# Fitting a nanobody to a LytTR domain

How can one binder satisfy a surface that mixes greasy side chains, polar backbone and charges? Covering hydrocarbon generally pays, but every polar group that loses its water needs a new partner. This site on a LytTR family DNA-binding domain-containing protein from Lactobacillaceae poses that problem across a strand, helices and loops.

Target sequence: MAEKQNEAAAYHRENLFSYKIGPRFFSLPLKEVVYLYTEKENPGHINLLAVTRKVTFPGNLNALEAQYPMLFRCDKSYLVNLSNIANYDSKTRSLSFIDGSEAKVSFRKSRELVAKLKQMM

Starting nanobody: QVQLQESGGGLVQAGGSLRLSCAASGTTVGIIRTGWYRQAPGKEREFVAAIYKDGSTLYADSVKGRFTISRDNAKNTVYLQMNSLKPEDTAVYYCAVVKFTGGPNLFKRYWGQGTQVTVSS

Predicted structure:
């Protein structure tokens, strides 16, 4: 029972994002990740949007947030890569990314987002 | 005042090479993300490549292995080496930077005027 914490030393790789579909493992450079999101229509699954691929896999966004601290939880349903931001519109709380995709930022996360963007300067 | 000037475009036969340049003023390319985009007639502008502050790079899948982004910090210039060109690479190529401005959108994306690349069969 207590040894489960040692196995949960599951690491995040600063350079890689990894996921599993059935018995198969996949990875991609973390810089390719644009965002991860969930949909009400497909519970228990994560949609990955990357520059090089779009995939859906079983997962939990809270767990991914903990595993990848460089990604930012901008909304209950979105975990985004701020390294790939192109613009933030503070009136609509809308992020856009290098590939033209967009994500909404919840009101609660907007101040934290702005602070983080200023630090990246 | 940020200004970006692309050059190096032209007409080239399929399989040929071109090197695009983006000379910047009013910002320093070594401390911000710089990218290349392209827009074919009747299409939306699309991401091609980016070089990050730390020197790491990212490519759209359609150009990976054929195009190389680089920069020369001393000349404040970013380059796109395009090899093995195909007719579908025909487009106006734009360089872009994203700079923190502190304004209502916090960031502003600046574009060059573009340089035409035409790849003939």

All structures and binding outcomes here are computed, not measured. Residues are numbered sequentially along each chain, not by an antibody scheme. Each trial swaps binder residues in the best design so far, called the reference.

## 1. Ile32Leu + Phe107Tyr

Ile32 in CDR1 has no lasting target contact, while Phe107 in CDR3 rests against target Leu117 and Met121. What does Ile32Leu + Phe107Tyr do?

The modelled interaction gets stronger, and both swaps enter the reference. Leu32 still lacks a steady partner, but Tyr107 meets target Ile85 and Leu117 and hydrogen-bonds to the latter's backbone. That bond may help, though neither swap is tested alone.

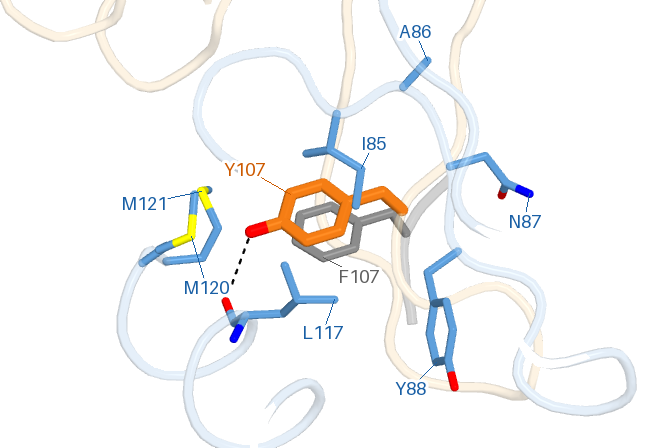
Phe107Tyr, with the old side chain gray, the new one orange, and target residues including Ile85, Leu117 and Met121 blue. Here and below, any dashes link polar atoms that lie close in one sampled model; the description keeps to bonds found in a majority of the models.

## 2. Arg109Gln

Arg109 in CDR3 lies against target Ala86. What happens when Arg109Gln removes its charge?

The predicted effect is large and positive, so the swap stays. Gln109 only grazes Ala86, but binder Leu32, Asn105 and Leu106 gain contacts with target Met120, Ser90 and Lys118, respectively. Binder Pro104 loses its bond to Ser90, and Tyr107 leaves target Ile85. Shedding a long, charged side chain may let the loop settle more comfortably.

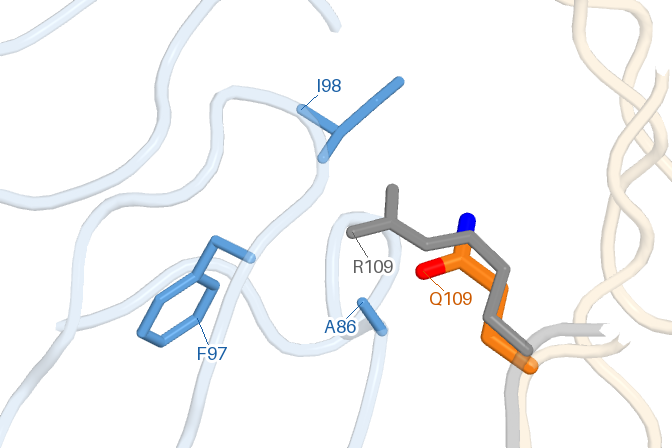
Arg109Gln beside target Ala86, Phe97 and Ile98.

## 3. Phe100Arg + Leu106Thr

In CDR3, Phe100 covers target Lys118 and Met121, and Leu106 covers target Val114, Leu117 and Lys118. How does the more polar Phe100Arg + Leu106Thr fare?

It is far less likely to bind, by the model, and no reliable bound arrangement emerges. This helical patch probably needs hydrophobic cover, but the two effects cannot be separated.

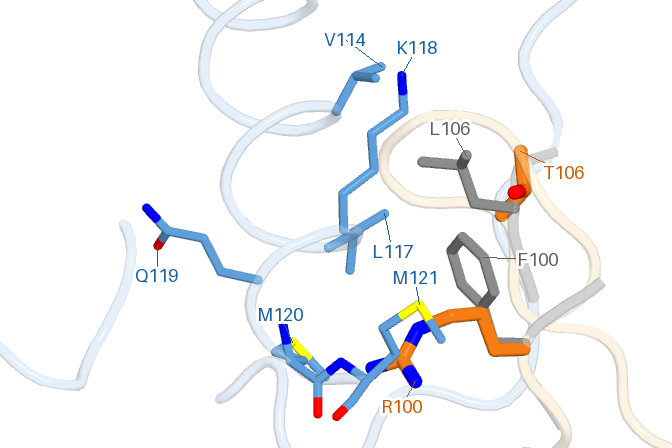
Phe100Arg + Leu106Thr laid onto the reference pose, near target Val114, Leu117, Lys118 and Met121.

## 4. Pro104Leu

Pro104 in CDR3 brushes target Tyr88 and Ser90. What comes of freeing its backbone with Pro104Leu?

The variant is inferior by the score. The Leu104 backbone hydrogen-bonds to Ser90, yet binder Tyr107 loses its bond to target Leu117, and binder Tyr52 leaves target Ser83. Proline may serve mainly to shape the loop.

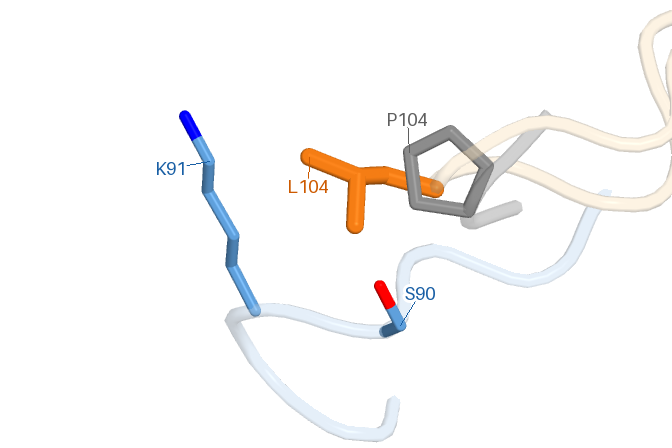
Pro104Leu next to target Ser90 and Lys91.

## 5. Tyr107Arg

Tyr107 now touches target Leu117 and hydrogen-bonds to the backbone there and at Met121. Arginine also donates hydrogen bonds, so how does Tyr107Arg compare?

The modelled interaction gets much weaker, and the binder cannot be placed with confidence. A charge is probably costly among these greasy neighbours.

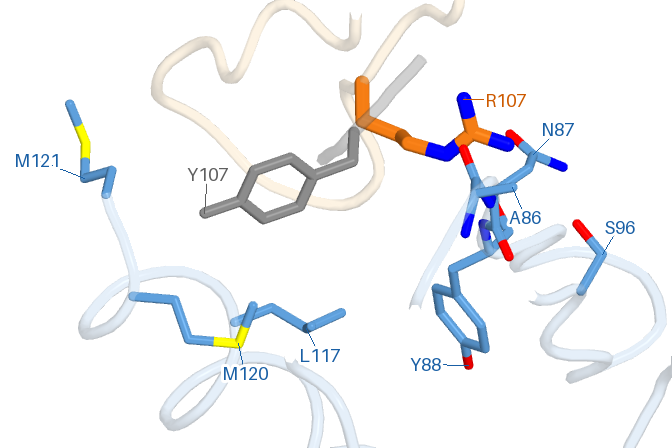
Tyr107Arg overlaid on the reference pose, with target Tyr88, Leu117 and Met121.

## 6. Asn105Val

Asn105 in CDR3 lies along target Tyr88 and Asp89 and hydrogen-bonds to the backbone and side chain of target Ser90. What does the nonpolar Asn105Val bring?

Its predicted effect is negative. Val105 merely skims the strand, and its side chain cannot hydrogen-bond. New bonds from the binder's Pro104 backbone to Ser90 apparently fail to compensate.

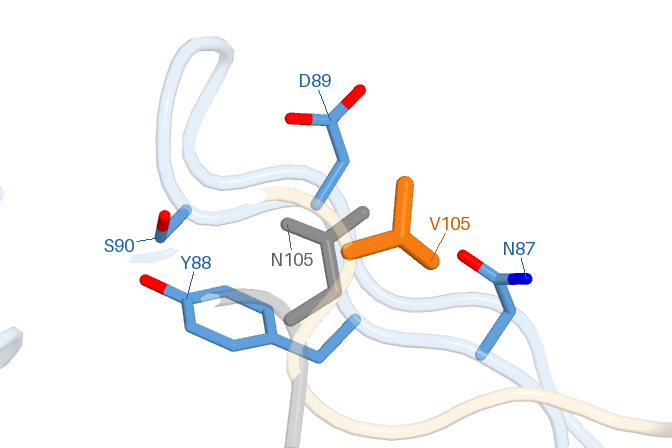
Asn105Val along target Asn87, Tyr88, Asp89 and Ser90.

## 7. Phe100Pro

Phe100 spans target Lys118 and Met121. How does the compact ring of Phe100Pro perform?

By the model, binding becomes less likely. Pro100 reaches only Met121, and binder Leu32 loses target Met120. Shorter reach or a constrained backbone could be responsible.

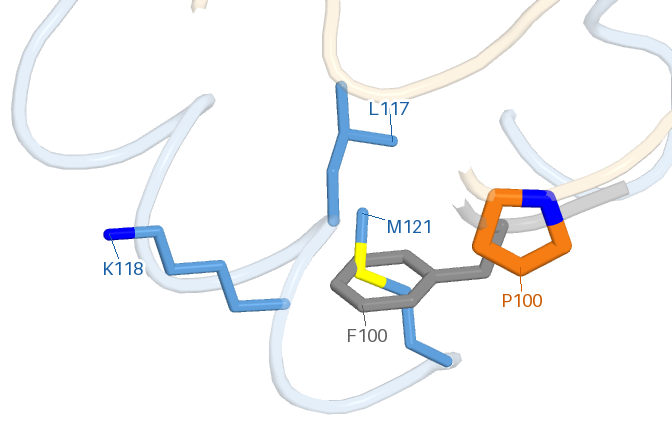
Phe100Pro facing target Leu117, Lys118 and Met121.

## 8. Tyr52Leu

Tyr52 in CDR2 leans on target Lys31 and Ser83 and hydrogen-bonds to target Asn84. What follows from Tyr52Leu?

The modelled interaction weakens. Leu52 keeps only a faint contact with Ser83, suggesting that tyrosine's broad ring and polar tip suit this spot.

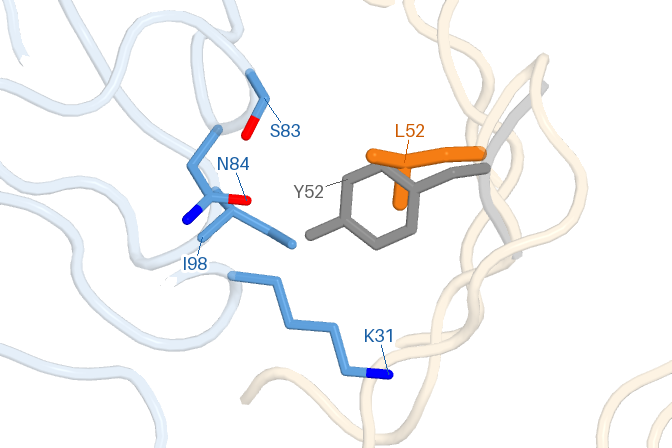
Tyr52Leu among target Lys31, Ser83 and Asn84.

## 9. Tyr107Val

Tyr107 still hydrogen-bonds to the target backbone at Leu117 and Met121. What if Tyr107Val puts a small, branched hydrocarbon there?

The result is superior by the score and becomes the reference. Val107 nestles against target Ile85 and Leu117, and the backbones of binder Val107 and Gln109 pair with those of target Tyr88 and Ala86. Valine favors extended backbone, so it may help CDR3 line up along the target strand, outweighing the lost tyrosine bonds.

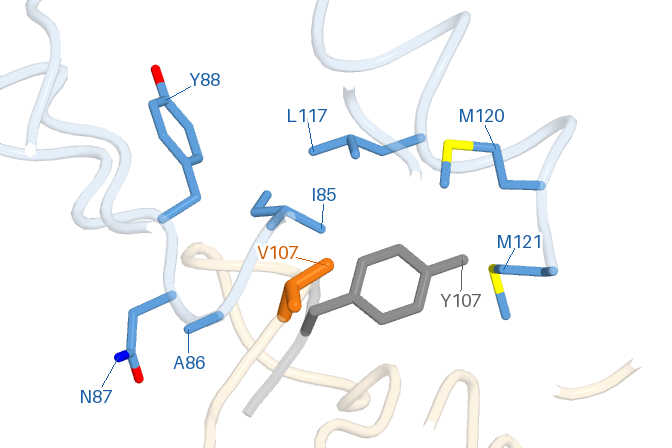
Tyr107Val amid target Ile85, Ala86, Tyr88 and Leu117.

## 10. Arg33Pro + Val107Arg

Arg33 in CDR1 hydrogen-bonds to the backbone of target Ser83 and Ile85 and touches target Asn84 and Ile98. Val107 sits against target Ile85 and Leu117. Where does Arg33Pro + Val107Arg lead?

The predicted effect is strongly negative. Pro33 hardly reaches the target, whereas Arg107 keeps valine's contacts and adds a bond to the Leu117 backbone. Both the lost Arg33 bonds and the charge at 107 may contribute.

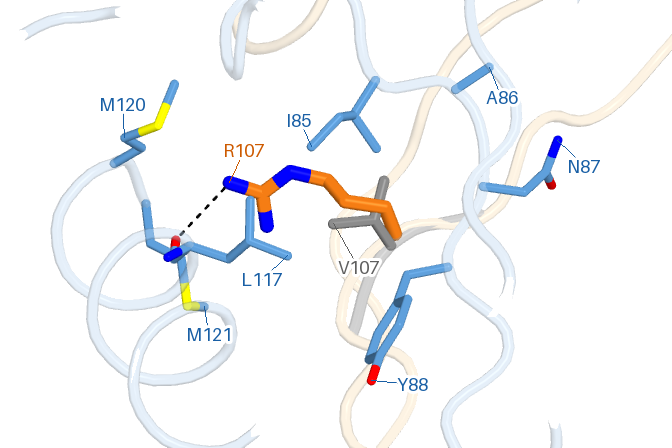
Val107Arg with target Ile85, Tyr88 and Leu117.

## 11. Ala50Glu + Val107Glu

Ala50 in CDR2 just reaches target Ile98, and Val107 covers target Ile85 and Leu117. How are the negative charges of Ala50Glu + Val107Glu received?

This design is far inferior by the score, with no dependable pose. Burying a carboxylate against hydrocarbon is a plausible cost at either position.

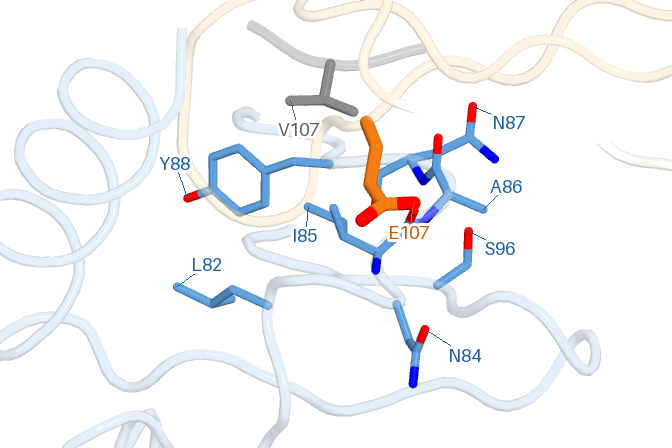
Val107Glu laid onto the reference pose, beside target Ile85, Ala86 and Tyr88.

## 12. Thr57Ile + Val98Tyr

Thr57 in CDR2 grazes target Lys31, and Val98 in CDR3 rests on target Ala86. What does the added bulk of Thr57Ile + Val98Tyr do?

Binding becomes much less likely, by the model. Ile57 finds no stable contact, Tyr98 meets target Ile85 instead, and binder Arg33 and Tyr37 each lose an interaction with target Ile98. The large ring may disturb its neighbours, although its effect is not isolated.

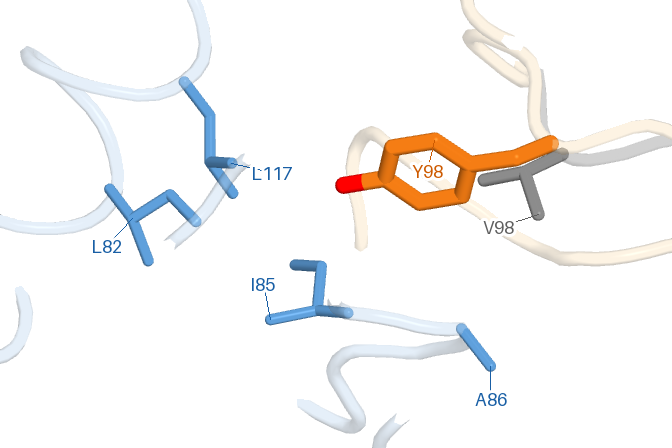
Val98Tyr near target Leu82, Ile85, Ala86 and Leu117.

## 13. Val98Asp

Val98 faces the methyl group of target Ala86. What about Val98Asp, similar in size but charged?

The modelled interaction gets far weaker, leaving no trustworthy placement. Aspartate probably gives up water here without finding a polar partner.

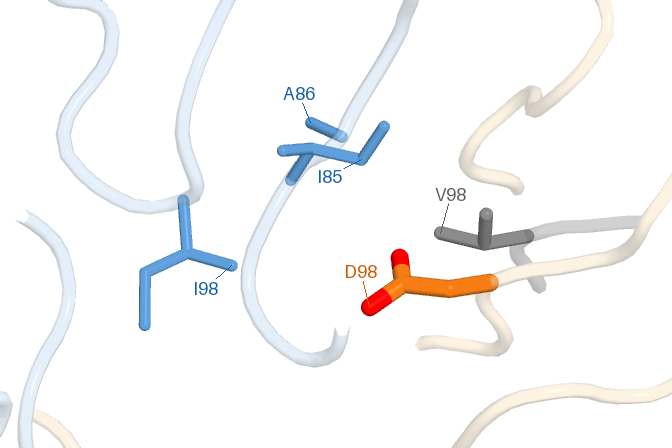
Val98Asp by target Ile85, Ala86 and Ile98.

## 14. Arg33Gly + Leu58Phe

Arg33 holds the target backbone at Ser83 and Ile85, while Leu58 in CDR2 touches target Lys31, Glu32 and Val51. How does Arg33Gly + Leu58Phe turn out?

By the score, it is greatly inferior. Phe58 keeps leucine's partners, but Gly33 has no steady ones. The missing arginine is the likelier cause, though the pairing leaves that unproven.

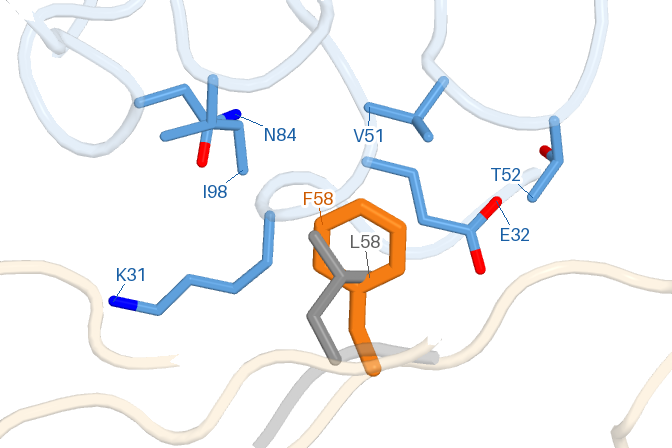
Leu58Phe against target Lys31, Glu32 and Val51.

## 15. Lys108Pro

Lys108 in CDR3 makes only glancing contact with target Ala86 and Asn87. Does Lys108Pro matter?

It has a large negative predicted effect, and the pose becomes uncertain. Position 108 lies between the binder residues that pair with the target strand, so proline may distort that stretch of backbone.

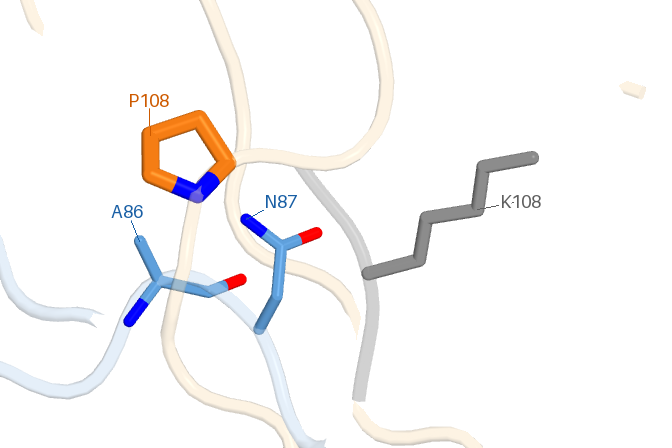
Lys108Pro overlaid on the reference pose, next to target Ala86 and Asn87.

## 16. Phe100Met

Phe100 now lies on target Met120 and Met121. What changes with the flexible side chain of Phe100Met?

The modelled interaction is about as strong as before, and the reference stands. Met100 touches target Leu117 and Met121, suggesting that a sizeable hydrophobic group suffices without being aromatic.

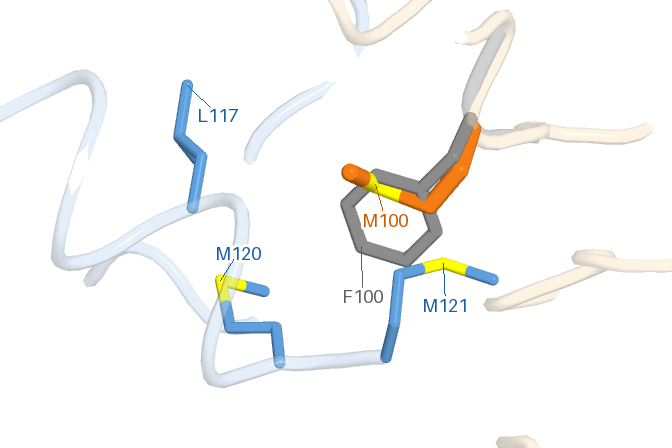
Phe100Met among target Leu117, Met120 and Met121.

## 17. Ser56Asn + Asn105Ser

Ser56 in CDR2 hydrogen-bonds to target Lys31, as Asn105 does to target Ser90. What results from exchanging them, as Ser56Asn + Asn105Ser?

The predicted effect is roughly neutral, and neither swap is kept. Asn56 still bonds to Lys31, while Ser105 bonds to Ser90 and the backbone of target Tyr88. Preserved hydrogen bonding probably explains the tolerance.

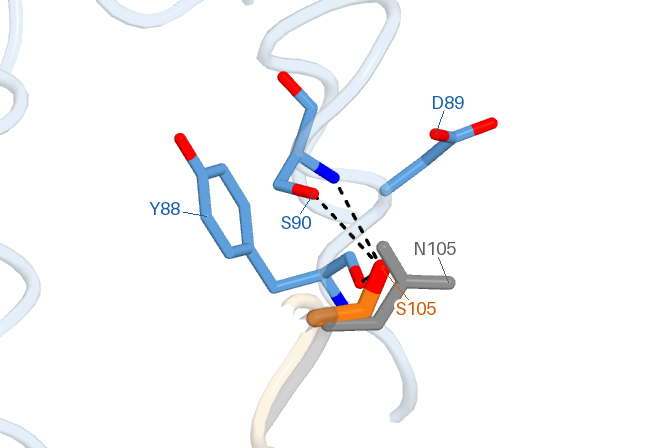
Asn105Ser alongside target Tyr88, Asp89 and Ser90.

## 18. Arg33Pro + Gln109Met

Arg33 bonds to target Ser83 and Ile85 through its side chain, whereas Gln109 bonds to target Ala86 and Asn87 through its backbone. How does Arg33Pro + Gln109Met compare?

The pair is less likely to bind, by the model. Met109 retains glutamine's contacts, but Pro33 touches only target Ile98, which again suggests that the arginine's bonds matter.

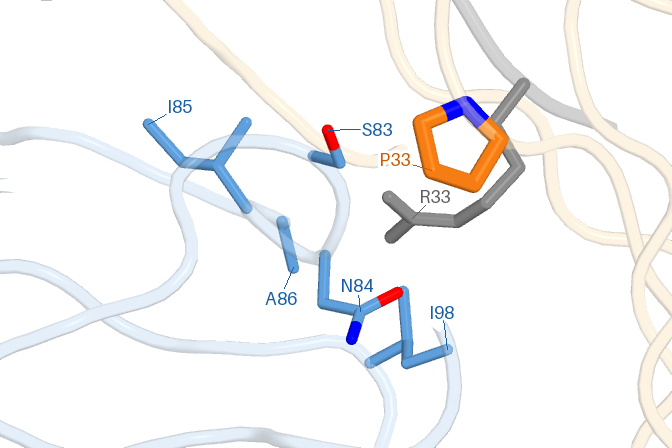
Arg33Pro near target Ser83, Asn84, Ile85 and Ile98.

## The resulting design and its lessons

The best design comes from trial 9. It carries Ile32Leu + Phe107Val + Arg109Gln relative to the start, and its modelled interaction is far stronger, with a confidently predicted interface.

Final sequence: QVQLQESGGGLVQAGGSLRLSCAASGTTVGILRTGWYRQAPGKEREFVAAIYKDGSTLYADSVKGRFTISRDNAKNTVYLQMNSLKPEDTAVYYCAVVKFTGGPNLVKQYWGQGTQVTVSS

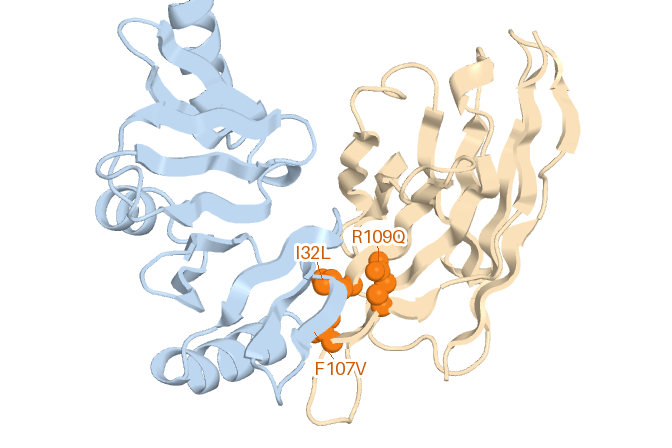
The whole final complex, with the target pale blue, the binder pale orange and side chains that differ from the start as orange spheres.

The predictions favor a CDR3 that pairs its backbone with the target strand from Ala86 to Tyr88. On the binder, that goes with valine at 107, uncharged glutamine at 109 and no proline between them. They also favor compact valine at 98, a sizeable hydrophobic residue at 100, proline at 104 and a small hydrogen-bonding residue at 105. Leu106 covers the target helix, though it is never swapped alone.

Outside CDR3, the favored binder keeps Arg33 bonded to the target backbone and Tyr52 bonded to target Asn84. Its framework adds untested contacts, from Tyr37 and Phe47 to target Ile98 and from Lys64 to target Glu32. The predictions argue against charges at binder positions 98 and 107, probably against bulk at 98, and against giving up the hydrogen-bonding side chains at 33, 52 and 105.